An arginine projected from one of the target's helices, flanked by a methionine and a phenylalanine, in a site that also took in a short strand. The target was a protein from Shimia of the family of blue-light sensors using FAD, possibly just one domain of it, and the binder was a nanobody, numbered here sequentially along its chain.

Target: MKFVIYNSLSLHPAFETVDMEILREAFKFNATHGITGFLYRCHQHYYQYFEGTADIVDDLLPRIAKDKRHTDFQVLQVDDISSRRFTGWSMGYSRAASELQSALLSPSSSAEDVRERLTLEAQKQRATHIPPQKKM

Starting nanobody: QVQLQESGGGLVQAGGSLRLSCAASGSTFRFIMMDWDRQAPGKQRELVATILLNGITNYADSVKGRFTISRDNAKNTVYLQMNSLKPEDTAVYYCNALATRLGKPPDDYWGQGTQVTVSS

The two are predicted to dock like this:
Amino acid sequence: MKFVIYNSLSLHPAFETVDMEILREAFKFNATHGITGFLYRCHQHYYQYFEGTADIVDDLLPRIAKDKRHTDFQVLQVDDISSRRFTGWSMGYSRAASELQSALLSPSSSAEDVRERLTLEAQKQRATHIPPQKKM
Amino acid sequence: QVQLQESGGGLVQAGGSLRLSCAASGSTFRFIMMDWDRQAPGKQRELVATILLNGITNYADSVKGRFTISRDNAKNTVYLQMNSLKPEDTAVYYCNALATRLGKPPDDYWGQGTQVTVSS
């Protein structure tokens, strides 16, 4: 399996319907293709971790890079993994809630900082976590 | 068959309130995310409000502060409370859901729409 961490600049600076469109599309695709991950919006930037089989990850990455809803797409890390970090998260989502220093990310944040932030966001949401689905 | 059932639409005077409901009929399933859209005659359908399973909500700018989306997990129902209604809110309101059923991939489910008419 592989994972990807990236950031990008949203072309829609307010927290609006575009994030909801992205989530709806991503959730359906990810659940169908065994992708798990978490998307985080901080101000105008997206930060995402996603993981899955190498073939699907390699196919999905350029599609994300070409998505017209963002620009300045920057891959922070691509690497192999033996086990999922976001099992059961077809697509997690959170927005930076406040000016708290620990909740903020920037385009210069490292892949490790992004991963740690997304892990904390997922932990906060575990009781409301979207349930896993079985392939039929 | 599973269908979303909208209710609560109708005629109301400007400044009034309505509460729309959207519930699944026929079987159990879990809402992952629920939207309320609306379409006025001669206009494009627009997203009004969204609620995610984790409780995050989003609103169109035109309704912020006046509309509230909420959910009742026990009843598997999502609501749209519409306050301070304006004639510009007149539209057919649609409930849309991304939901999962046991053993199935998530899929979209659509309501048939309910008319909201706000008179001046």

All structures and outcomes were computed, with each effect judged from a modelled interface and none measured. At the start, the binder's Asp35 and Asp108 formed salt bridges with that arginine, the target's Arg24. CDR2 covered the target's Met20 and Tyr93, while CDR3 lay over its Phe27 and Ala31. Each mutant was built on the current lead and compared with it.

Swapping Ile32 to Asn in CDR1 was predicted to boost binding, and this mutant became the current lead. Both side chains rested against the target's Phe27, but the contacts in CDR3 changed. Pro106 left the target's Phe27 and Ala31, while Thr100 moved onto them and hydrogen-bonded to its Ser90. The benefit may therefore have come indirectly, from the way CDR3 settled.

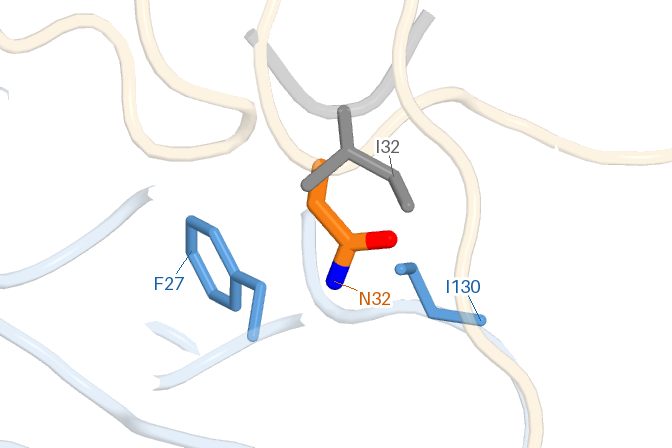
Ile32 to Asn, with the old side chain in gray, the new one in orange and the target's Phe27 and Ile130 in blue. Dashes in these pictures mark polar contacts in a single prediction; the description keeps to bonds found in a majority of the models.

Tyr59 to Phe in CDR2 left predicted binding about the same and was not kept. Either ring only grazed the target near Thr17, suggesting that the hydroxyl contributed little.

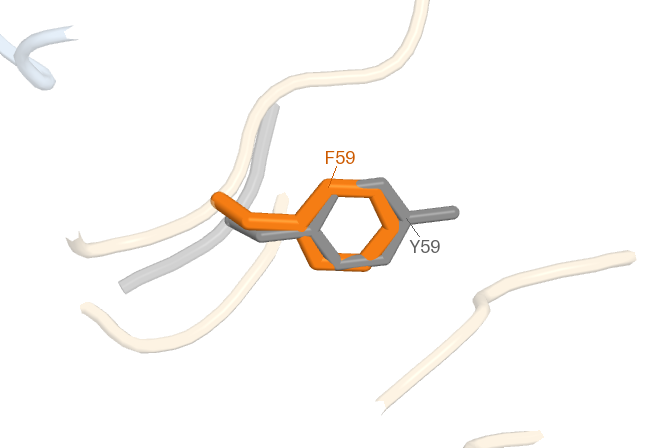
Tyr59 to Phe, with no target residue near enough to draw.

Thr100 to Val with Arg101 to Asn, both in CDR3, was expected to give a weaker binder. Valine stayed on the target's Phe27 and Ala31 and reached Gln133, but could not hydrogen-bond to Ser90. Position 101 traded a faint contact with the target's Ala31 for packing on Met136, and neighboring Leu102 left the target's Gly34. Neither swap could be blamed individually.

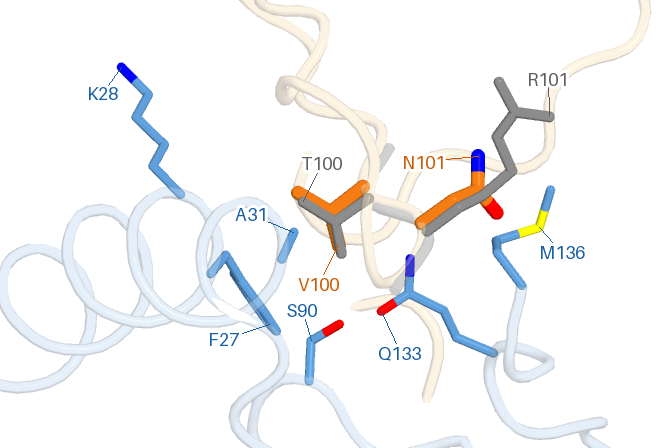
Thr100 to Val and Arg101 to Asn, with the target's Phe27, Ala31, Ser90, Gln133 and Met136.

Arg30 to Asn in CDR1, together with Pro106 to Asp in CDR3, was predicted to destabilize the complex severely. Packing on the target's Pro131 dwindled to a light touch, while position 106 stayed against its Lys28 without forming a salt bridge. Losing proline may have loosened the loop, but the contacts alone did not explain so large a drop.

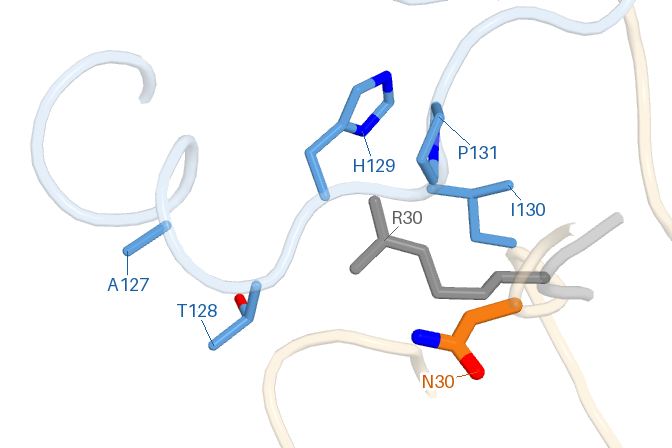
Arg30 to Asn, beside the target's stretch from Ala127 to Pro131.

With Lys104 to Arg in CDR3, predicted binding hardly moved, and the current lead stood. Both positive side chains merely brushed the target's Ala31 and Thr32. The binder's Arg30 lost its packing on the target's Pro131 at no evident cost.

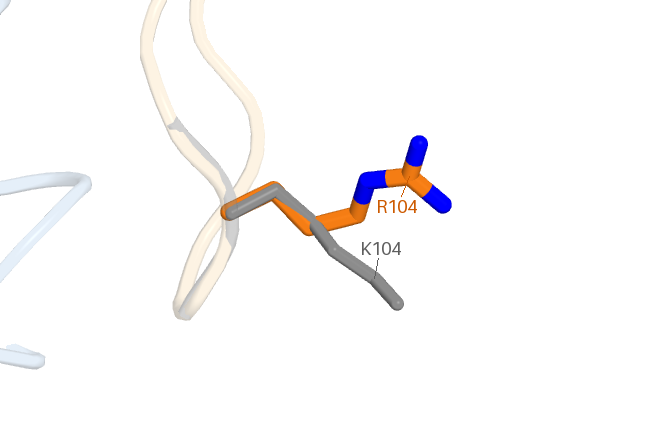
Lys104 to Arg, with no target residue within drawing range.

A mutant combining Asp35 to Val in CDR1 and Lys104 to Thr was predicted to bind far worse. Valine still touched the target's Arg24 but could not pair with its charge, and the binder's Met33 and Leu52 came away from the target's Met20. A substitute salt bridge from the binder's Asp37 and a backbone hydrogen bond from Thr104 to the target's Ala31 did not compensate. Removing the acid seemed the likelier cause, though it was never tested alone.

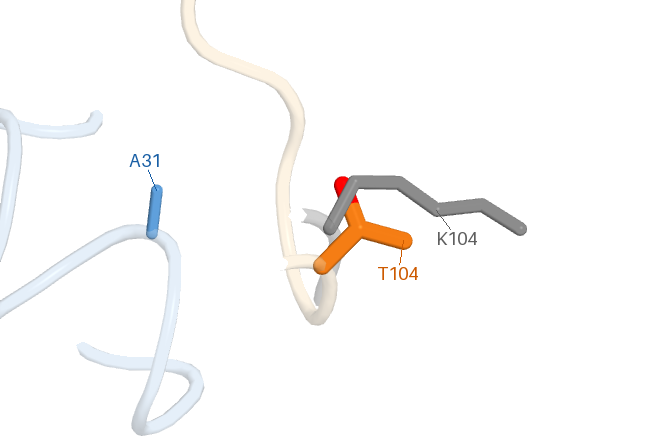
Lys104 to Thr, next to the target's Ala31.

Arg30 to Ser with Asn58 to Ala was expected to make a stronger binder, and both swaps were carried forward. Serine gave up the target's Pro131 and only skimmed Pro132. In CDR2, Asn58 had hydrogen-bonded to the backbone of the target's Glu16 and touched Met20, whereas alanine packed against both. A methyl group may have fitted this spot more comfortably, although either swap could have supplied the gain.

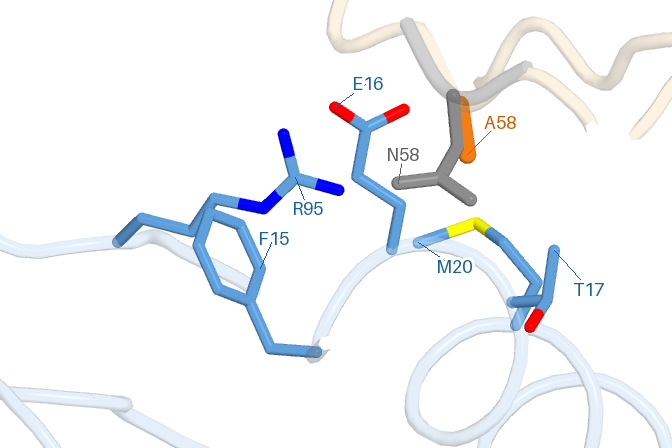
Asn58 to Ala, among the target's Phe15, Glu16, Thr17, Met20 and Arg95.

Lys104 to Tyr made no real difference to predicted binding and was set aside. Like lysine, the ring scarcely reached the target's Ala31 and Thr32, so a positive charge appeared unnecessary here.

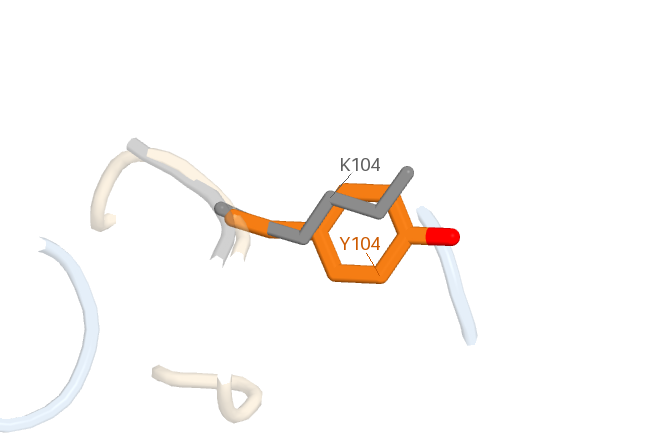
Lys104 to Tyr, with no target residue close enough to show.

Leu52 to Met in CDR2 was predicted to diminish binding sharply. Both residues lay against the target's Met20, Leu23 and Tyr93, and the only lost contact was the packing of the binder's Asp108 on the target's Lys28. That hardly accounted for the drop, but branched leucine may have filled this hydrophobic patch better than flexible methionine.

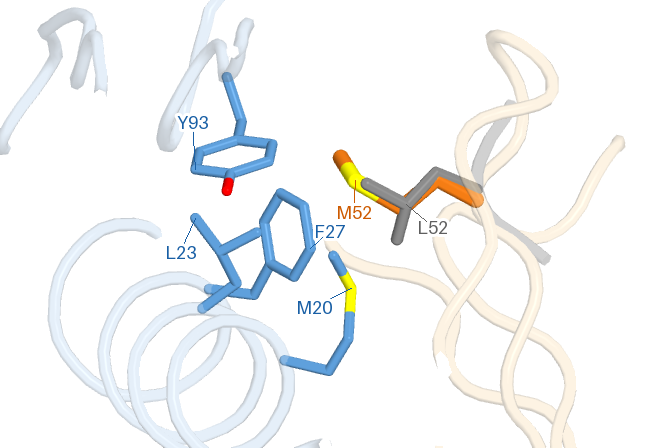
Leu52 to Met, facing the target's Met20, Leu23, Phe27 and Tyr93.

After Ala58 to Gly, the complex was predicted to be about as stable as before, and alanine stayed. Packing on the target's Glu16 and Met20 faded to glancing contacts, implying that the methyl group itself added little.

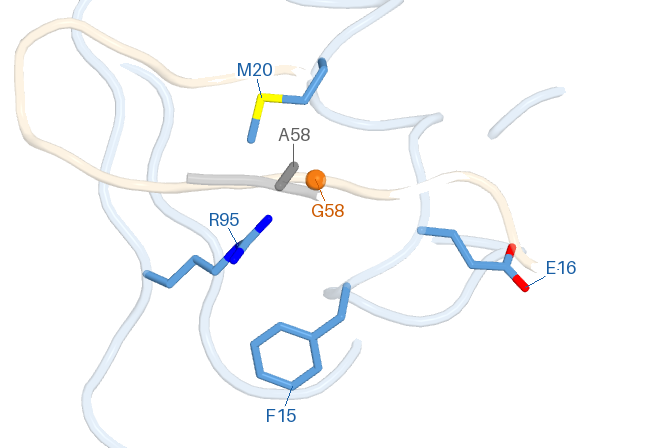
Ala58 to Gly, near the target's Phe15, Glu16, Met20 and Arg95.

The Ile56 to Gln mutant, in CDR2, was expected to be a weaker binder. Isoleucine had packed on the target's Tyr93, while glutamine hydrogen-bonded to that residue's backbone instead. Nonpolar cover for the tyrosine was apparently worth more than another polar bond.

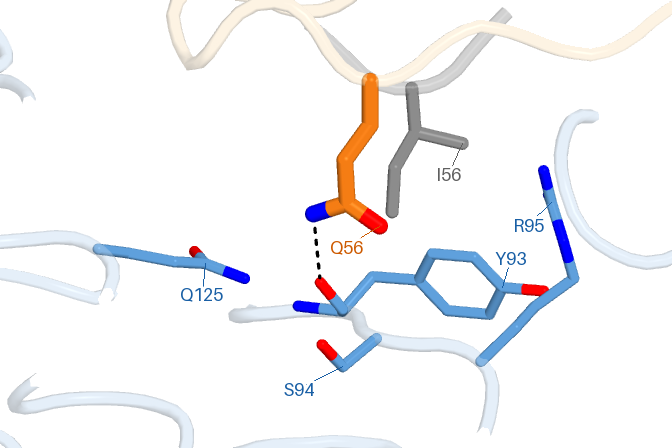
Ile56 to Gln, with the target's Tyr93, Ser94, Arg95 and Gln125.

Ser30 to Leu plus Leu98 to Tyr was predicted to bind much worse. Ser30 had been peripheral, but Leu98 in CDR3 had nestled among the target's Arg24, Phe27 and Lys28. The mutant could not be placed reliably on the target, so crowding by the tyrosine ring remained only a guess.

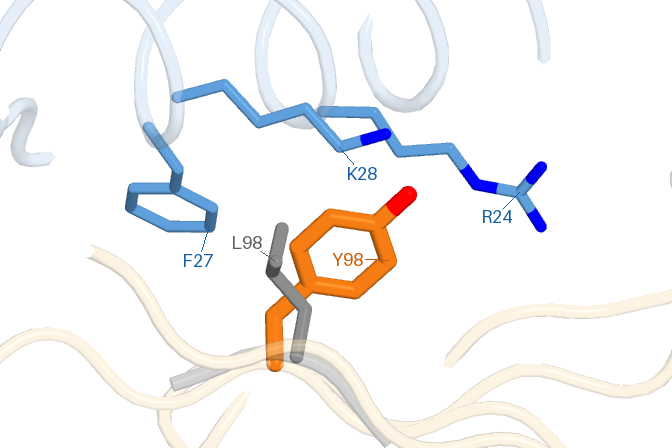
Leu98 to Tyr, with the target's Arg24, Phe27 and Lys28.

Leu53 to Ser in CDR2, paired with Thr100 to Val, was predicted to stabilize the complex, making this mutant the current lead. Leucine had held no consistent contact, and serine just reached the target's His129. Valine kept the packing on the target's Phe27 and Ala31 without the bond to Ser90. In the framework, Leu47 gained the target's Met20 and Asp61 its Ala14. Since valine had also appeared in a losing pair, its effect could not be separated from its partner's.

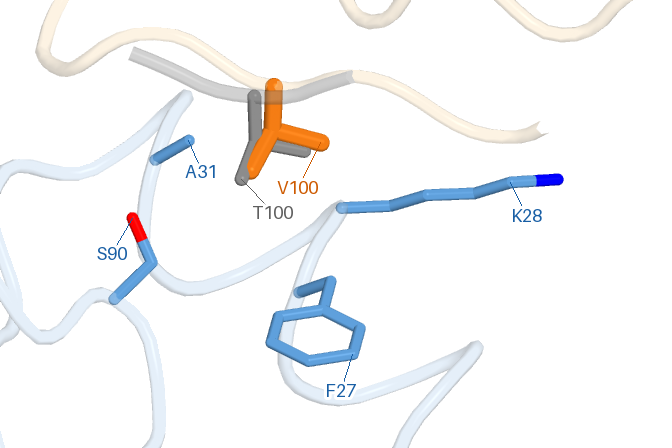
Thr100 to Val, with the target's Phe27, Lys28, Ala31 and Ser90.

Leu98 to Phe with Leu102 to Asn was expected to yield a far weaker binder. Phenylalanine retained the target's Phe27 and Lys28 but lost Arg24, and asparagine let go of its Gly34. The nanobody shifted, breaking the backbone hydrogen bond from its Gly103 to the target's Ala31. This again hinted that a ring fitted poorly at 98, though a second swap once more clouded the reading.

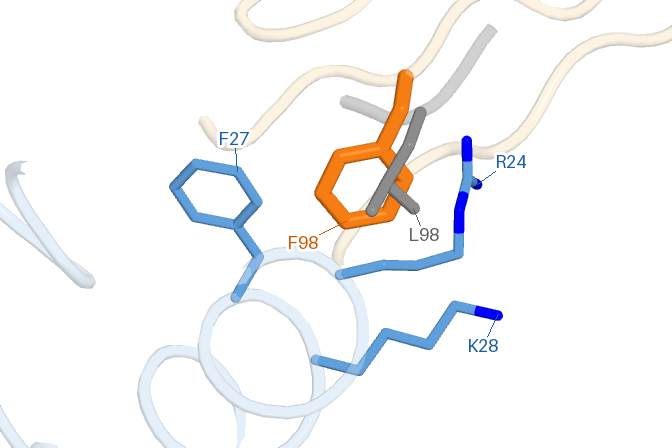
Leu98 to Phe, with the target's Arg24, Phe27 and Lys28.

Val100 to Ile was predicted to diminish binding. Isoleucine held the target's Phe27 but not Ala31, and further along the loop Leu102 and Gly103 lost their holds on the target's Gly34 and Ala31. One extra carbon seemed enough to unseat this part of CDR3.

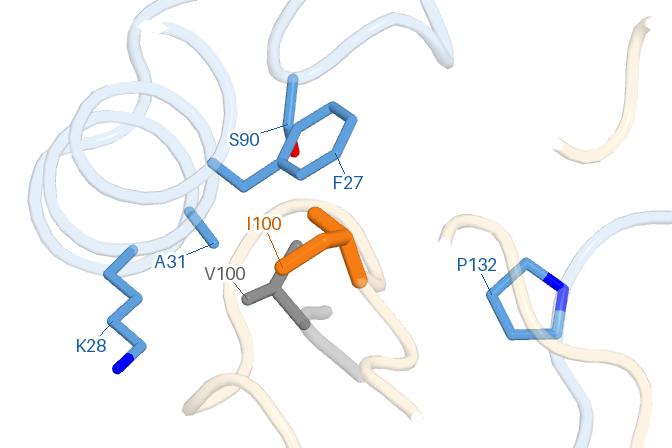
Val100 to Ile, with the target's Phe27, Lys28, Ala31, Ser90 and Pro132.

Returning Val100 to Thr while swapping Lys104 to Asp gave a mutant predicted to bind worse. Threonine restored the hydrogen bond to the target's Ser90, and aspartate, like lysine, made little contact, while the binder's Leu47 left the target's Met20. The restored bond was evidently not enough, but the cost could have come from either swap.

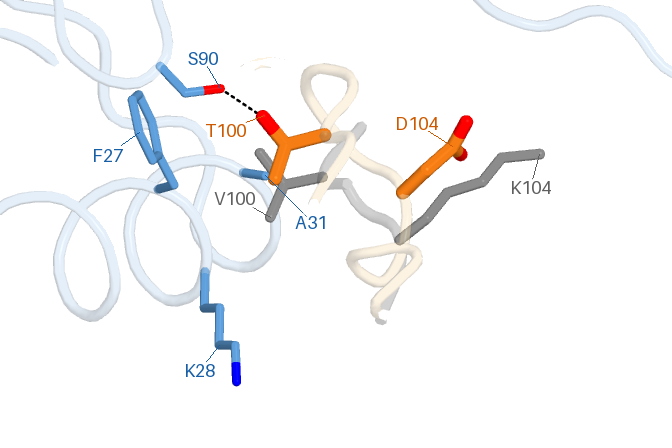
Val100 to Thr and Lys104 to Asp, with the target's Phe27, Lys28, Ala31 and Ser90.

Ala58 to Val was predicted to destabilize the complex. Valine added the target's Thr17 to its contacts with Glu16 and Met20, yet the binder lost both Tyr59's backbone hydrogen bond and Lys64's salt bridge to that glutamate. The branched side chain probably propped the two surfaces apart.

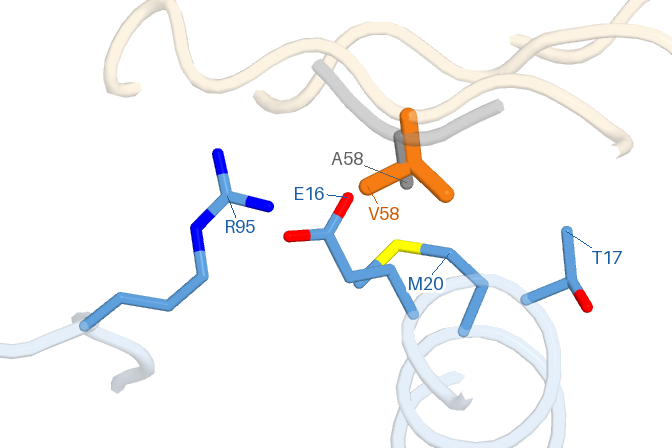
Ala58 to Val, against the target's Glu16, Thr17, Met20 and Arg95.

Thr50 to Pro with Ala58 to Leu, both in CDR2, was predicted to diminish binding greatly. Both positions still touched the target's Met20, but 58 lost Glu16 and the nanobody moved. Its Asn54 and Tyr59 lost hydrogen bonds to the target's Tyr93 and Glu16, and its Asp61 ended up near that glutamate's like charge. Leucine's bulk, proline's backbone constraint or both may have been responsible.

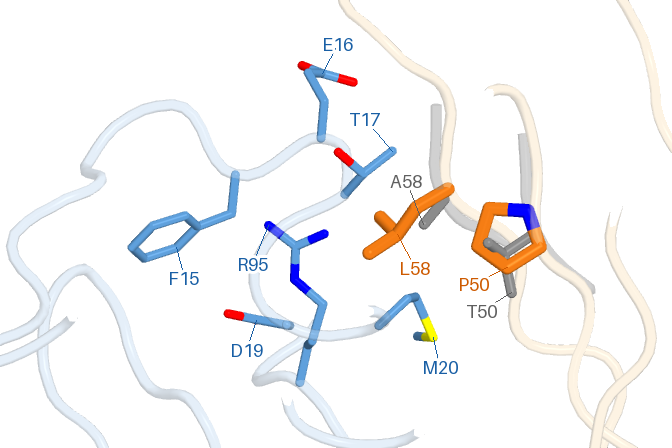
Ala58 to Leu and Thr50 to Pro, with the target's Glu16, Thr17, Asp19, Met20 and Arg95.

The best design overall carried Arg30 to Ser, Ile32 to Asn, Leu53 to Ser, Asn58 to Ala and Thr100 to Val. It was expected to be a far stronger binder than the starting nanobody, and its interface was modelled with confidence.

Final nanobody: QVQLQESGGGLVQAGGSLRLSCAASGSTFSFNMMDWDRQAPGKQRELVATILSNGITAYADSVKGRFTISRDNAKNTVYLQMNSLKPEDTAVYYCNALAVRLGKPPDDYWGQGTQVTVSS

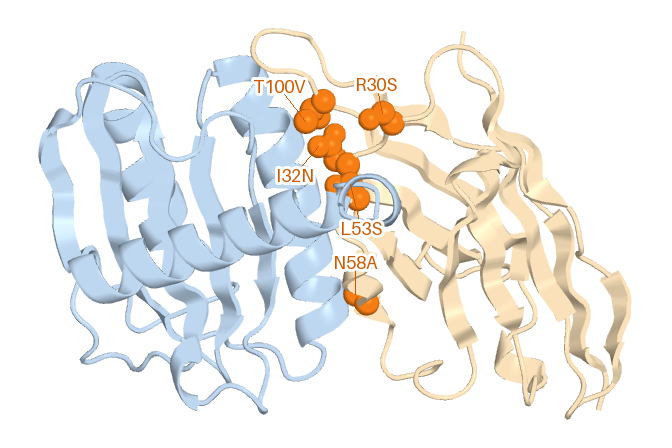
The final complex, with the target in pale blue, the binder in pale orange and side chains differing from the start as orange spheres.

The predictions favored a binder that met the target's Arg24 and Lys28 with acids, at 35 and 108, and covered its hydrophobic residues with closely fitting aliphatic side chains. Leu52 served the target's Met20, Leu23 and Tyr93, Ile56 added cover on that tyrosine, and Leu98 and Val100 lay against its Phe27. Asparagine was preferred to isoleucine at 32. Position 58 was best kept as small as alanine or glycine, leaving the binder's Tyr59 and Lys64 within reach of the target's Glu16, while Asn54 and Thr57 held its strand through hydrogen bonds. Position 104 tolerated lysine, arginine or tyrosine. Single swaps argued against methionine at 52, glutamine at 56, valine at 58 and isoleucine at 100. Paired swaps cautioned, less conclusively, against rings at 98, proline at 50, and giving up Asp35 or Pro106.